Engineer: A loop phenylalanine, with acidic residues and a pair of helix arginines around it, marks this site on the phosphohistidine phosphatase SixA from Rhodobacterales. The binder is a nanobody.

The target sequence is: MTLRLILMRHAKSGWDDPSLSDHERPLNKRGRQSATALGVWLRREGYFPDLVLCSDAVRTRETLDRLNLETEARVLSALYLAPPGILLQHLHQSEQMPTVLMIAHNPGIAAFAAAMIAAPGDTDFRRYPTGATSVIDLPIADWERAKTGNGSLADFIIPRQLI

The starting nanobody is: QVQLVESGGGLVQAGGSLRLSCAASGFTLKTNPMRWYRQAPGKEREWVAAIYSRNGQTYYADSVKGRFTISRDNAKNTVYLQMNSLKPEDTAVYYCNVNVQISPGKWKVYWGQGTQVTVSA

Structure prediction before any mutation:
Amino acid sequence: MTLRLILMRHAKSGWDDPSLSDHERPLNKRGRQSATALGVWLRREGYFPDLVLCSDAVRTRETLDRLNLETEARVLSALYLAPPGILLQHLHQSEQMPTVLMIAHNPGIAAFAAAMIAAPGDTDFRRYPTGATSVIDLPIADWERAKTGNGSLADFIIPRQLI
Amino acid sequence: QVQLVESGGGLVQAGGSLRLSCAASGFTLKTNPMRWYRQAPGKEREWVAAIYSRNGQTYYADSVKGRFTISRDNAKNTVYLQMNSLKPEDTAVYYCNVNVQISPGKWKVYWGQGTQVTVSA
Repeated sequence: MTLRLILMRHAKSGWDDPSLSDHERPLNKRGRQSATALGVWLRREGYFPDLVLCSDAVRTRETLDRLNLETEARVLSALYLAPPGILLQHLHQSEQMPTVLMIAHNPGIAAFAAAMIAAPGDTDFRRYPTGATSVIDLPIADWERAKTGNGSLADFIIPRQLI
Repeated sequence: QVQLVESGGGLVQAGGSLRLSCAASGFTLKTNPMRWYRQAPGKEREWVAAIYSRNGQTYYADSVKGRFTISRDNAKNTVYLQMNSLKPEDTAVYYCNVNVQISPGKWKVYWGQGTQVTVSA
């Protein structure tokens, strides 16, 4: 059996309003365009999340909204700037959802993506720019068995390749 | 009591056509995305086509684009997959699935039992 993990870094955010905290920073214009394009890409490739685990920051929530998904989403404060161990902990709680999308932040999500696959990716994969998205197949029957080093990278995209 | 029942599979010669149906009960298709998958012997299940609930937008895998058409009849609570110009590599068990909102904020994925399509050379 194979479960699918999709790891997405939020789209590009702005610094236009200095009164906002980091948690409150919204997507900028390019980020909104990128998130919309990522949603189209997910649908065109047949990568349909059955569950979304999303950080509660404004930029991750706006990324999620722009993806235009018709599926369950859980907005979790614990994923804000979370390290890989916390991301894995929440992934383990994904029940019987065949495809899970996580939307979170660097450096944690980049480190998590790298840890989940056996072979290192190219320069773009290692850098994991805003909107970077990995599709990882895990040879497991349930999420409680997810562990590092077990996954195969099925696809990888960055917004520059879409817009 | 959500159920999906596929039908319309069978044996057909290459170049032929088949129309698959996925009859749904226990929920309303209008509000839920529906997808077709297929699984050939010894291969992983692969996505074929999808139709989105609200705007009816359709998407297709590259291998079937231009040959297969997904459609929905809300009055009959049924999704269809029209398969034209069939090739031996289209031979597989075809499954429909749906992501159903079972209560506010809670979703579950359901699969049909599958219907066999065999395309002879």

How do the two meet?

Analyst: Every structure and every change in binding here is a computed prediction, and none is a measurement. Numbering runs sequentially along each chain, with no antibody scheme.

That phenylalanine is the target's Phe48, and the binder surrounds it with Arg35, Trp47, Ala50 and Tyr52. The target's Glu70 meets all three binding loops, the CDRs, while its Arg43 and Arg44 lie against the binder's Tyr59. This design is our first reference, and each mutant is compared with the best design so far.

Engineer: What happens with Arg35 to His, in CDR1?

Analyst: Predicted binding is greatly reduced. Arg35 rests against the target's Phe48 and forms a salt bridge with its Asp50, whereas the mutant cannot be placed reliably on the target. Histidine is shorter and mostly uncharged, so it probably cannot supply the same reach and charge pairing.

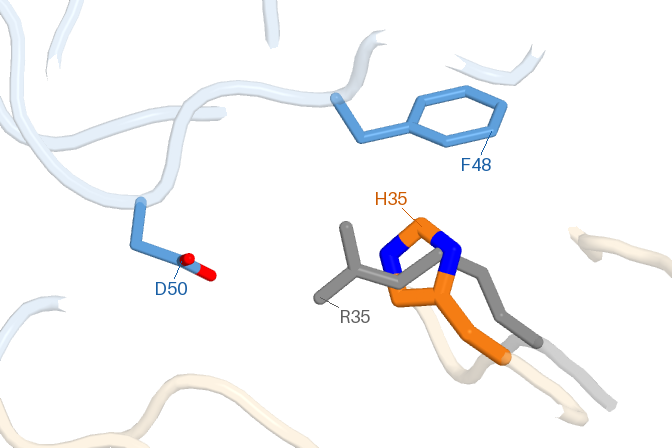
Arg35 to His beside the target's Phe48 and Asp50, with the old side chain gray, the new one orange and target residues blue. In every panel, a dashed line is a polar contact in that particular model; the text counts only contacts that most of the models share.

Engineer: And Tyr52 to Lys together with Ser53 to Gln, in CDR2?

Analyst: The pair is predicted to be very damaging. In the reference, Tyr52 contacts the target's Arg43, Phe48 and Glu70, and Ser53 hydrogen-bonds to Glu70 through both backbone and side chain. No dependable complex emerges for the mutant. Lysine may be repelled by Arg43, or glutamine may be too long, but the two effects cannot be separated.

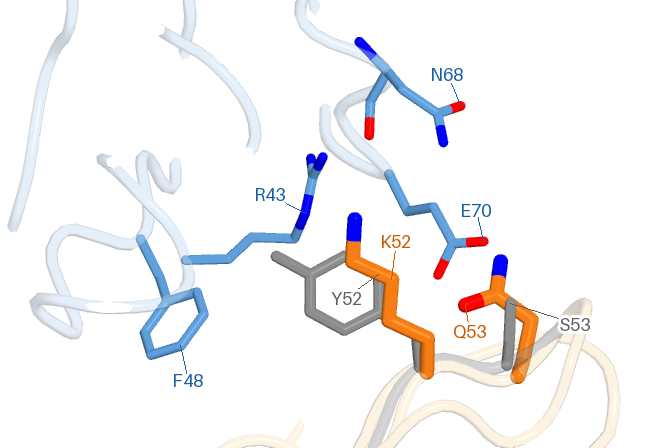
Tyr52 to Lys and Ser53 to Gln, laid onto the reference pose, with the target's Arg43, Phe48, Asn68 and Glu70.

Engineer: Further along CDR2, what about Tyr59 to Arg?

Analyst: That swap is predicted to impair binding severely. Tyr59 lies along the target's Arg43 and Arg44 and hydrogen-bonds to Arg43. The mutant's placement is uncertain, but bringing another positive charge to two arginines is a plausible cause.

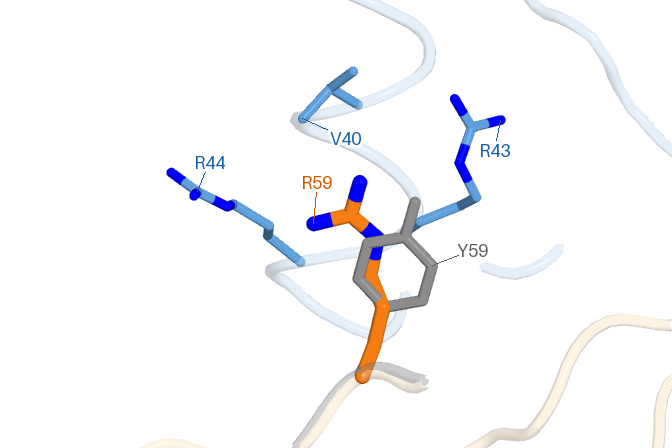
Tyr59 to Arg, laid onto the reference pose, with the target's Val40, Arg43 and Arg44.

Engineer: How does Tyr59 to Phe fare?

Analyst: Predicted binding is again sharply reduced, and no trustworthy arrangement is found. Phenylalanine keeps the ring and lacks only the hydroxyl, which suggests that this group matters here, perhaps through the hydrogen bond to the target's Arg43.

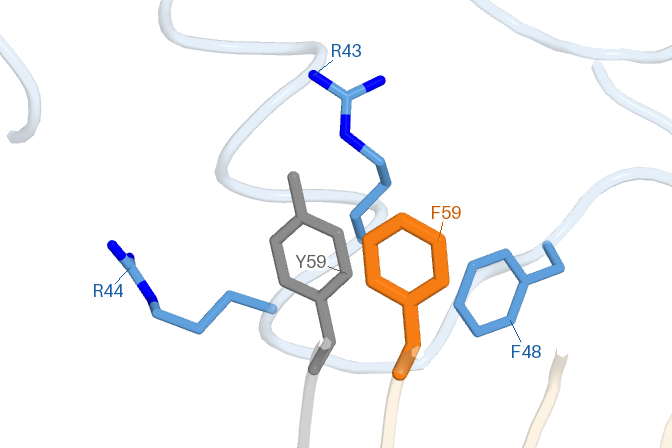
Tyr59 to Phe, with the target's Arg43, Arg44 and Phe48.

Engineer: And Tyr59 to Ile?

Analyst: It is predicted to diminish binding, though less drastically. Isoleucine has neither ring nor hydroxyl to offer the target's arginines, and its position is also unresolved. All three replacements lose the tyrosine hydroxyl, but the contacts do not explain why isoleucine costs least. Tyr59 stays.

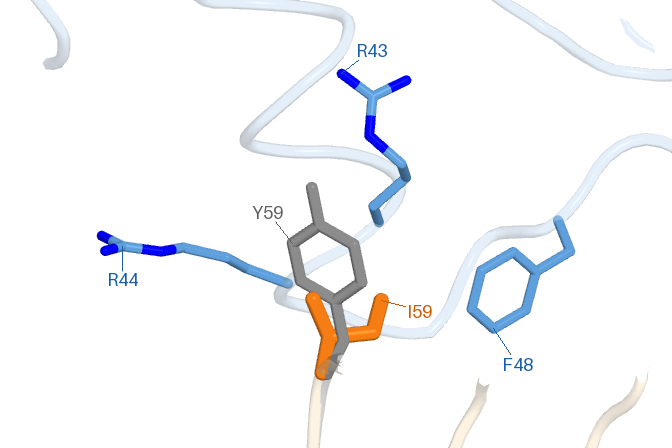
Tyr59 to Ile, laid onto the reference pose, with the target's Arg43, Arg44 and Phe48.

Engineer: What does Gly56 to Asp do, also in CDR2?

Analyst: It is predicted to boost binding greatly, and this mutant becomes the reference. Neither residue makes a lasting contact with the target. Elsewhere, the binder's framework Glu44 gains a hydrogen bond to the target's Thr2, and the binder's Val109 settles against the target's Pro98. Aspartate might restrain a flexible loop or offset nearby positive charge, but no direct contact accounts for the gain.

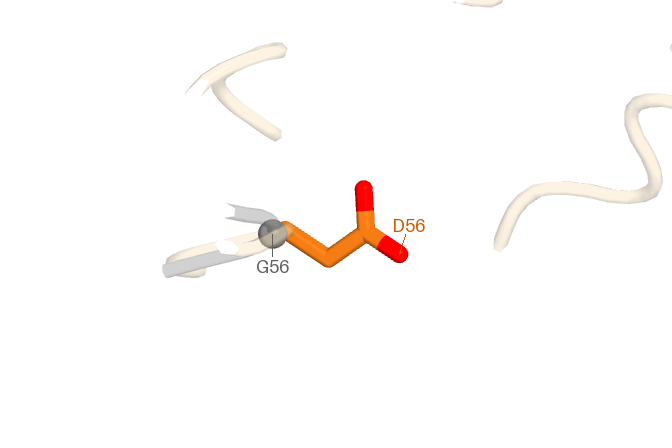
Gly56 to Asp, with no target residue near enough to be drawn.

Engineer: Take Ser53 to Leu with Arg54 to Tyr, in the same loop. What follows?

Analyst: Together they are predicted to impair binding heavily. In the reference, both positions hydrogen-bond to the target's Glu70, and Arg54 also bonds to its Asn68. Tyr54 keeps a bond to Asn68, but Leu53 has no consistent partner, both positions lose their bonds to Glu70, and the binder's Tyr52 loses touch with it too. The loop seems to let go of that glutamate, though neither swap can be blamed alone.

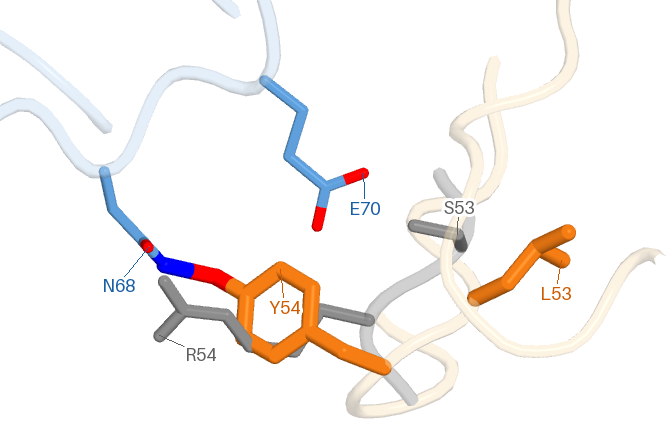
Ser53 to Leu and Arg54 to Tyr, with the target's Asn68 and Glu70.

Engineer: What about Ala50 to Glu, at the start of CDR2?

Analyst: This one is predicted to be highly damaging. Ala50 sets its methyl group against the target's Phe48, and with glutamate there is no convincing placement of the binder. A larger, charged group probably fits poorly in the tight, nonpolar space beside the ring.

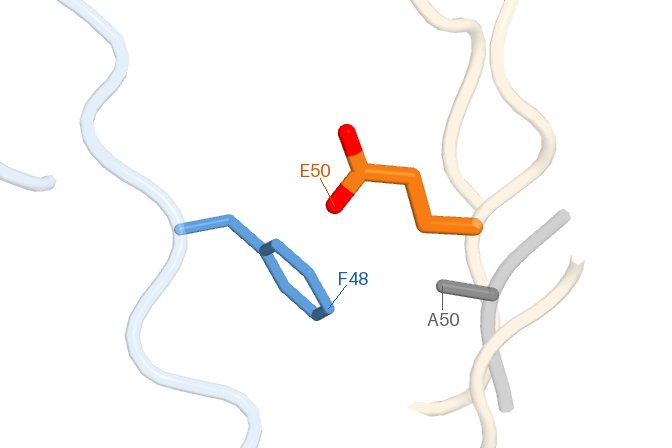
Ala50 to Glu, with the target's Phe48.

Engineer: How does Tyr52 to Leu compare?

Analyst: Predicted binding is improved, so Leu52 joins Asp56 in the reference. Where tyrosine touches the target's Arg43, Phe48 and Glu70, leucine keeps only Arg43. However, the binder's Arg54 gains a hydrogen bond to the backbone of the target's Asn68 and now lies against Glu70. A smaller, uncharged side chain may let the neighbouring part of the loop seat better.

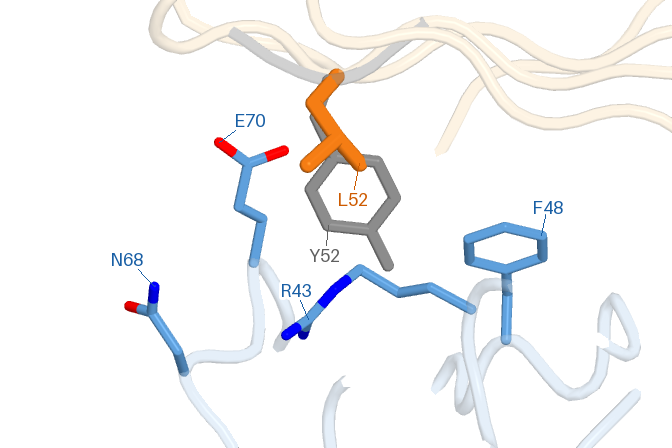
Tyr52 to Leu, with the target's Arg43, Phe48, Asn68 and Glu70.

Engineer: Over in CDR3, what comes of Gly105 to Asp?

Analyst: Predicted binding is much reduced. Gly105 only grazes the target's Glu72, and aspartate finds no stable contact, while the binder's Trp107 loses its backbone hydrogen bond to Glu72. The loop may need a shape that glycine adopts easily, or the new negative charge may be unwelcome near that glutamate.

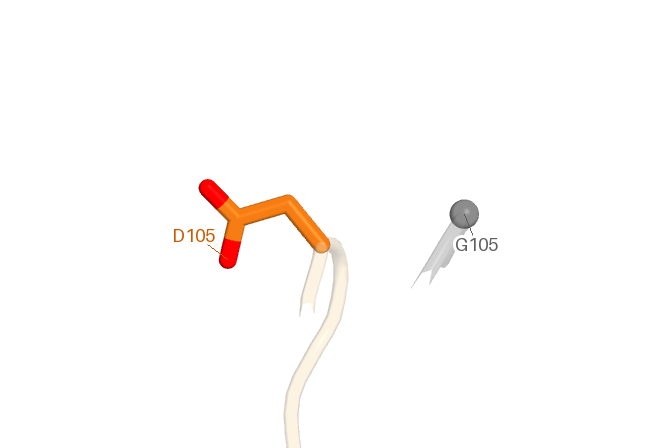
Gly105 to Asp, with the old binder laid onto the new pose and no target residue near enough to be drawn.

Engineer: And Leu52 to Lys in CDR2, combined with Trp107 to Phe in CDR3?

Analyst: The combination is predicted to diminish binding steeply. In the reference, Leu52 leans on the target's Arg43, while Trp107 spreads across its Glu70, Thr71 and Glu72. The mutant has no well-defined bound position. Lysine brings a positive charge toward Arg43 and phenylalanine covers less surface, so either could contribute. Both mutants containing Lys52 fare badly, but each carries a second swap.

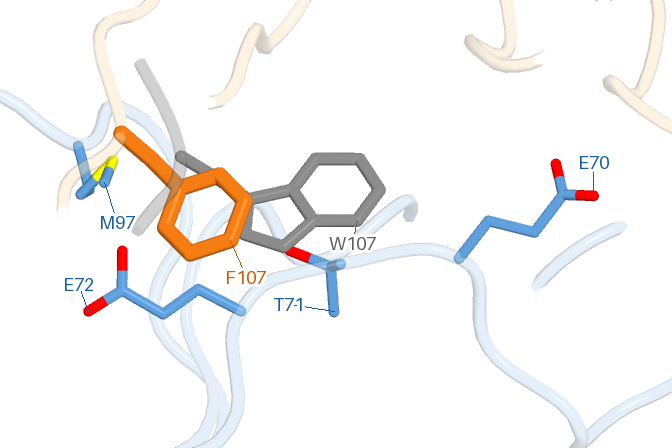
Trp107 to Phe, laid onto the reference pose, with the target's Glu70, Thr71, Glu72 and Met97.

Engineer: What about Pro33 to Leu in CDR1, with Ser53 to Gly in CDR2?

Analyst: That pair is predicted to be advantageous, and both swaps enter the reference. Pro33 touches only the target's Glu70, whereas Leu33 also reaches Phe48. Gly53 gives up serine's side-chain hydrogen bond to Glu70 but retains the backbone one. Extra nonpolar contact with the ring may outweigh the lost bond, or glycine may itself ease the fit. The credit belongs to the pair.

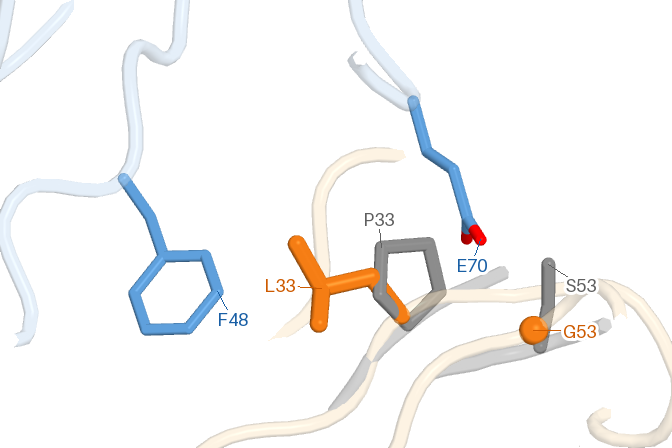
Pro33 to Leu and Ser53 to Gly, with the target's Phe48 and Glu70.

Engineer: What is the effect of Lys106 to Trp, in CDR3?

Analyst: It is predicted to impair binding. Lys106 forms a salt bridge with the target's Glu95, while tryptophan merely brushes its Glu72. The binder's Trp107 also loses its backbone bond to Glu72. A close approach of like charges, between the binder's Arg54 and the target's Arg43, disappears, but apparently that does not repay the losses.

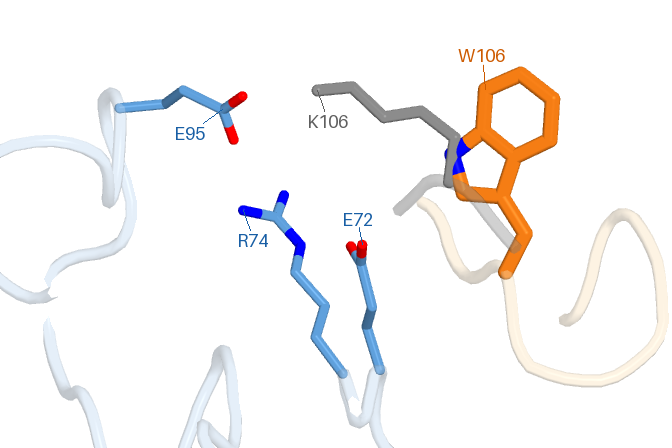
Lys106 to Trp, with the target's Glu72, Arg74 and Glu95.

Engineer: Back in CDR1, how about Leu33 to Asn?

Analyst: Predicted binding is reduced. Asparagine leaves the target's Phe48 and hardly reaches its Glu70. The binder's Gly53 and Arg54 lose their backbone bonds to Glu70, and Arg54 no longer rests on the target's Asn68, although the binder's Asn99 gains contact with the target's Asp50. Since the two side chains are similar in size, leucine's nonpolar character is probably what suits this spot.

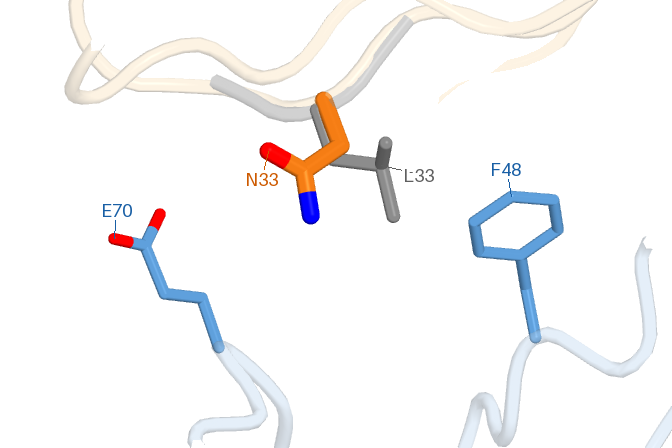
Leu33 to Asn, with the target's Phe48 and Glu70.

Engineer: And Gly53 to His in CDR2, with Asn99 to Ser in CDR3?

Analyst: They are predicted to be strongly damaging together. His53 keeps the backbone bond to the target's Glu70 and adds a side-chain bond and close contact. But Asn99 hydrogen-bonds to the target's Thr71 and the backbone of its Asp50, whereas the shorter serine only skims Asp50. The binder's Leu33 also parts from Glu70, and its Arg54 loses contacts with the target's Asn68. These losses seem to outweigh the local gain, with each swap's share unknown.

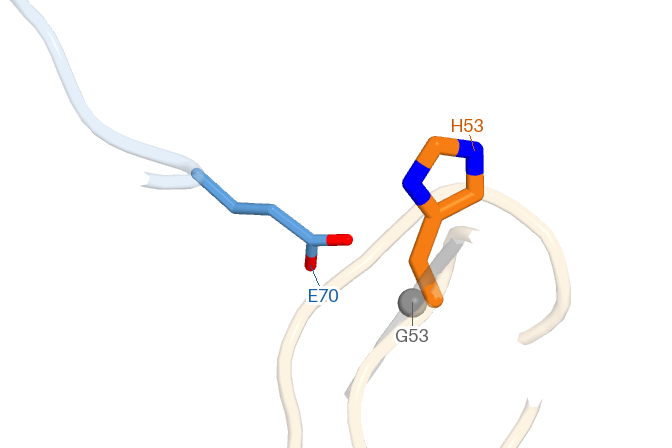
Gly53 to His, with the target's Glu70.

Engineer: What does Gly53 to Met do by itself?

Analyst: It is predicted to diminish binding greatly. The backbone bond to the target's Glu70 goes, and methionine finds no regular partner. The binder's Leu33 comes away from Glu70 and its Leu52 from the target's Arg43. The binder's Asn99 gains a bond to the target's Asp50, and its Arg54 moves clear of Arg43, but neither compensates. Bulk at this position probably displaces the loop.

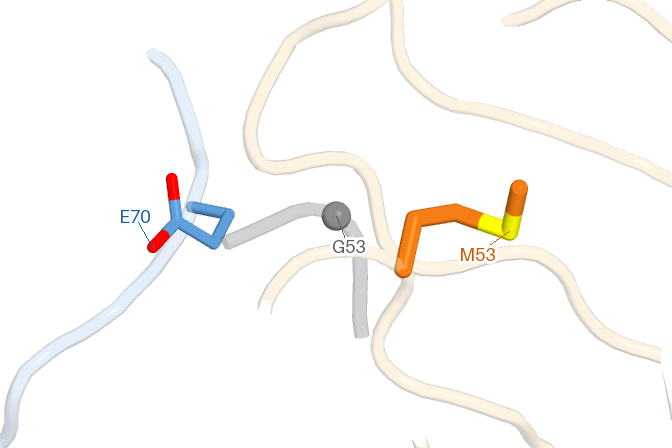
Gly53 to Met, with the target's Glu70.

Engineer: And Asn99 to Lys, in CDR3?

Analyst: Predicted binding is severely reduced. Lysine itself looks well connected: it keeps bonds to the target's Thr71 and Asp50 backbone, lies against both residues, and adds bonds to the backbones of Pro49 and Glu70. Yet the binder's Leu33 loses Glu70, and its Trp107 loses Glu70 and Thr71. The longer side chain may make its contacts at its neighbours' expense, and burying its charge could add to the cost.

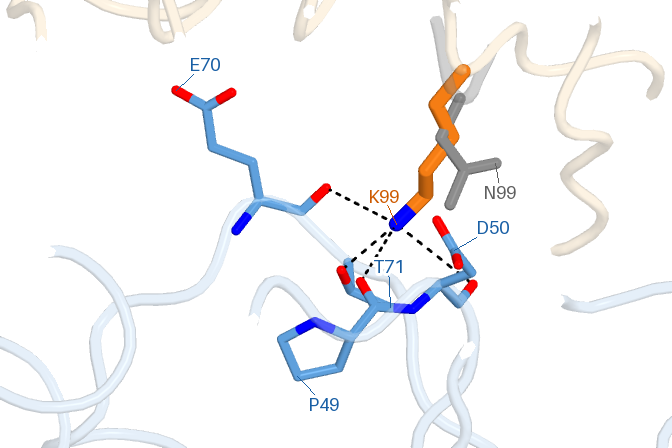
Asn99 to Lys, with the target's Pro49, Asp50, Glu70 and Thr71.

Engineer: Which design comes out best overall?

Analyst: The one carrying Pro33 to Leu, Tyr52 to Leu, Ser53 to Gly and Gly56 to Asp. Its predicted binding is greatly improved over the start, and its interface is modelled with confidence.

Its sequence is: QVQLVESGGGLVQAGGSLRLSCAASGFTLKTNLMRWYRQAPGKEREWVAAILGRNDQTYYADSVKGRFTISRDNAKNTVYLQMNSLKPEDTAVYYCNVNVQISPGKWKVYWGQGTQVTVSA

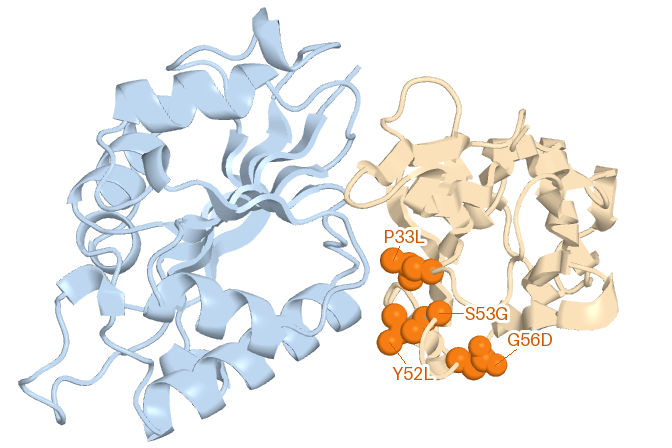
The whole final complex, with the target pale blue, the binder pale orange and the side chains that differ from the start as orange spheres.

Engineer: So what does this target want from a binder?

Analyst: The predictions favor a snug, largely nonpolar surround for the target's Phe48, built from the binder's Leu33, Trp47 and small Ala50, with Arg35 also pairing with the target's Asp50. They favor holding the target's Glu70 through the backbone of the binder's Gly53 and Arg54. Facing the target's helix arginines, they prefer leucine at binder position 52 and tyrosine at 59, although Tyr59 no longer shows its hydrogen bond in the final model. Aspartate is favored at binder position 56 despite having no steady contact.

In CDR3, they favor Asn99 bonding to the target's Asp50 and Thr71, a flexible Gly105, a positive Lys106 for the target's Glu95, and a broad Trp107 across its Glu70 to Glu72.

They argue against acidic residues at binder positions 50 and 105, a polar one at 33, a bulky one at 53, and replacing Arg35 or Tyr59. Added positive charge facing the target's arginines also looks unfavorable, as does any side chain that gains contacts of its own while pulling its neighbours off the target's Glu70.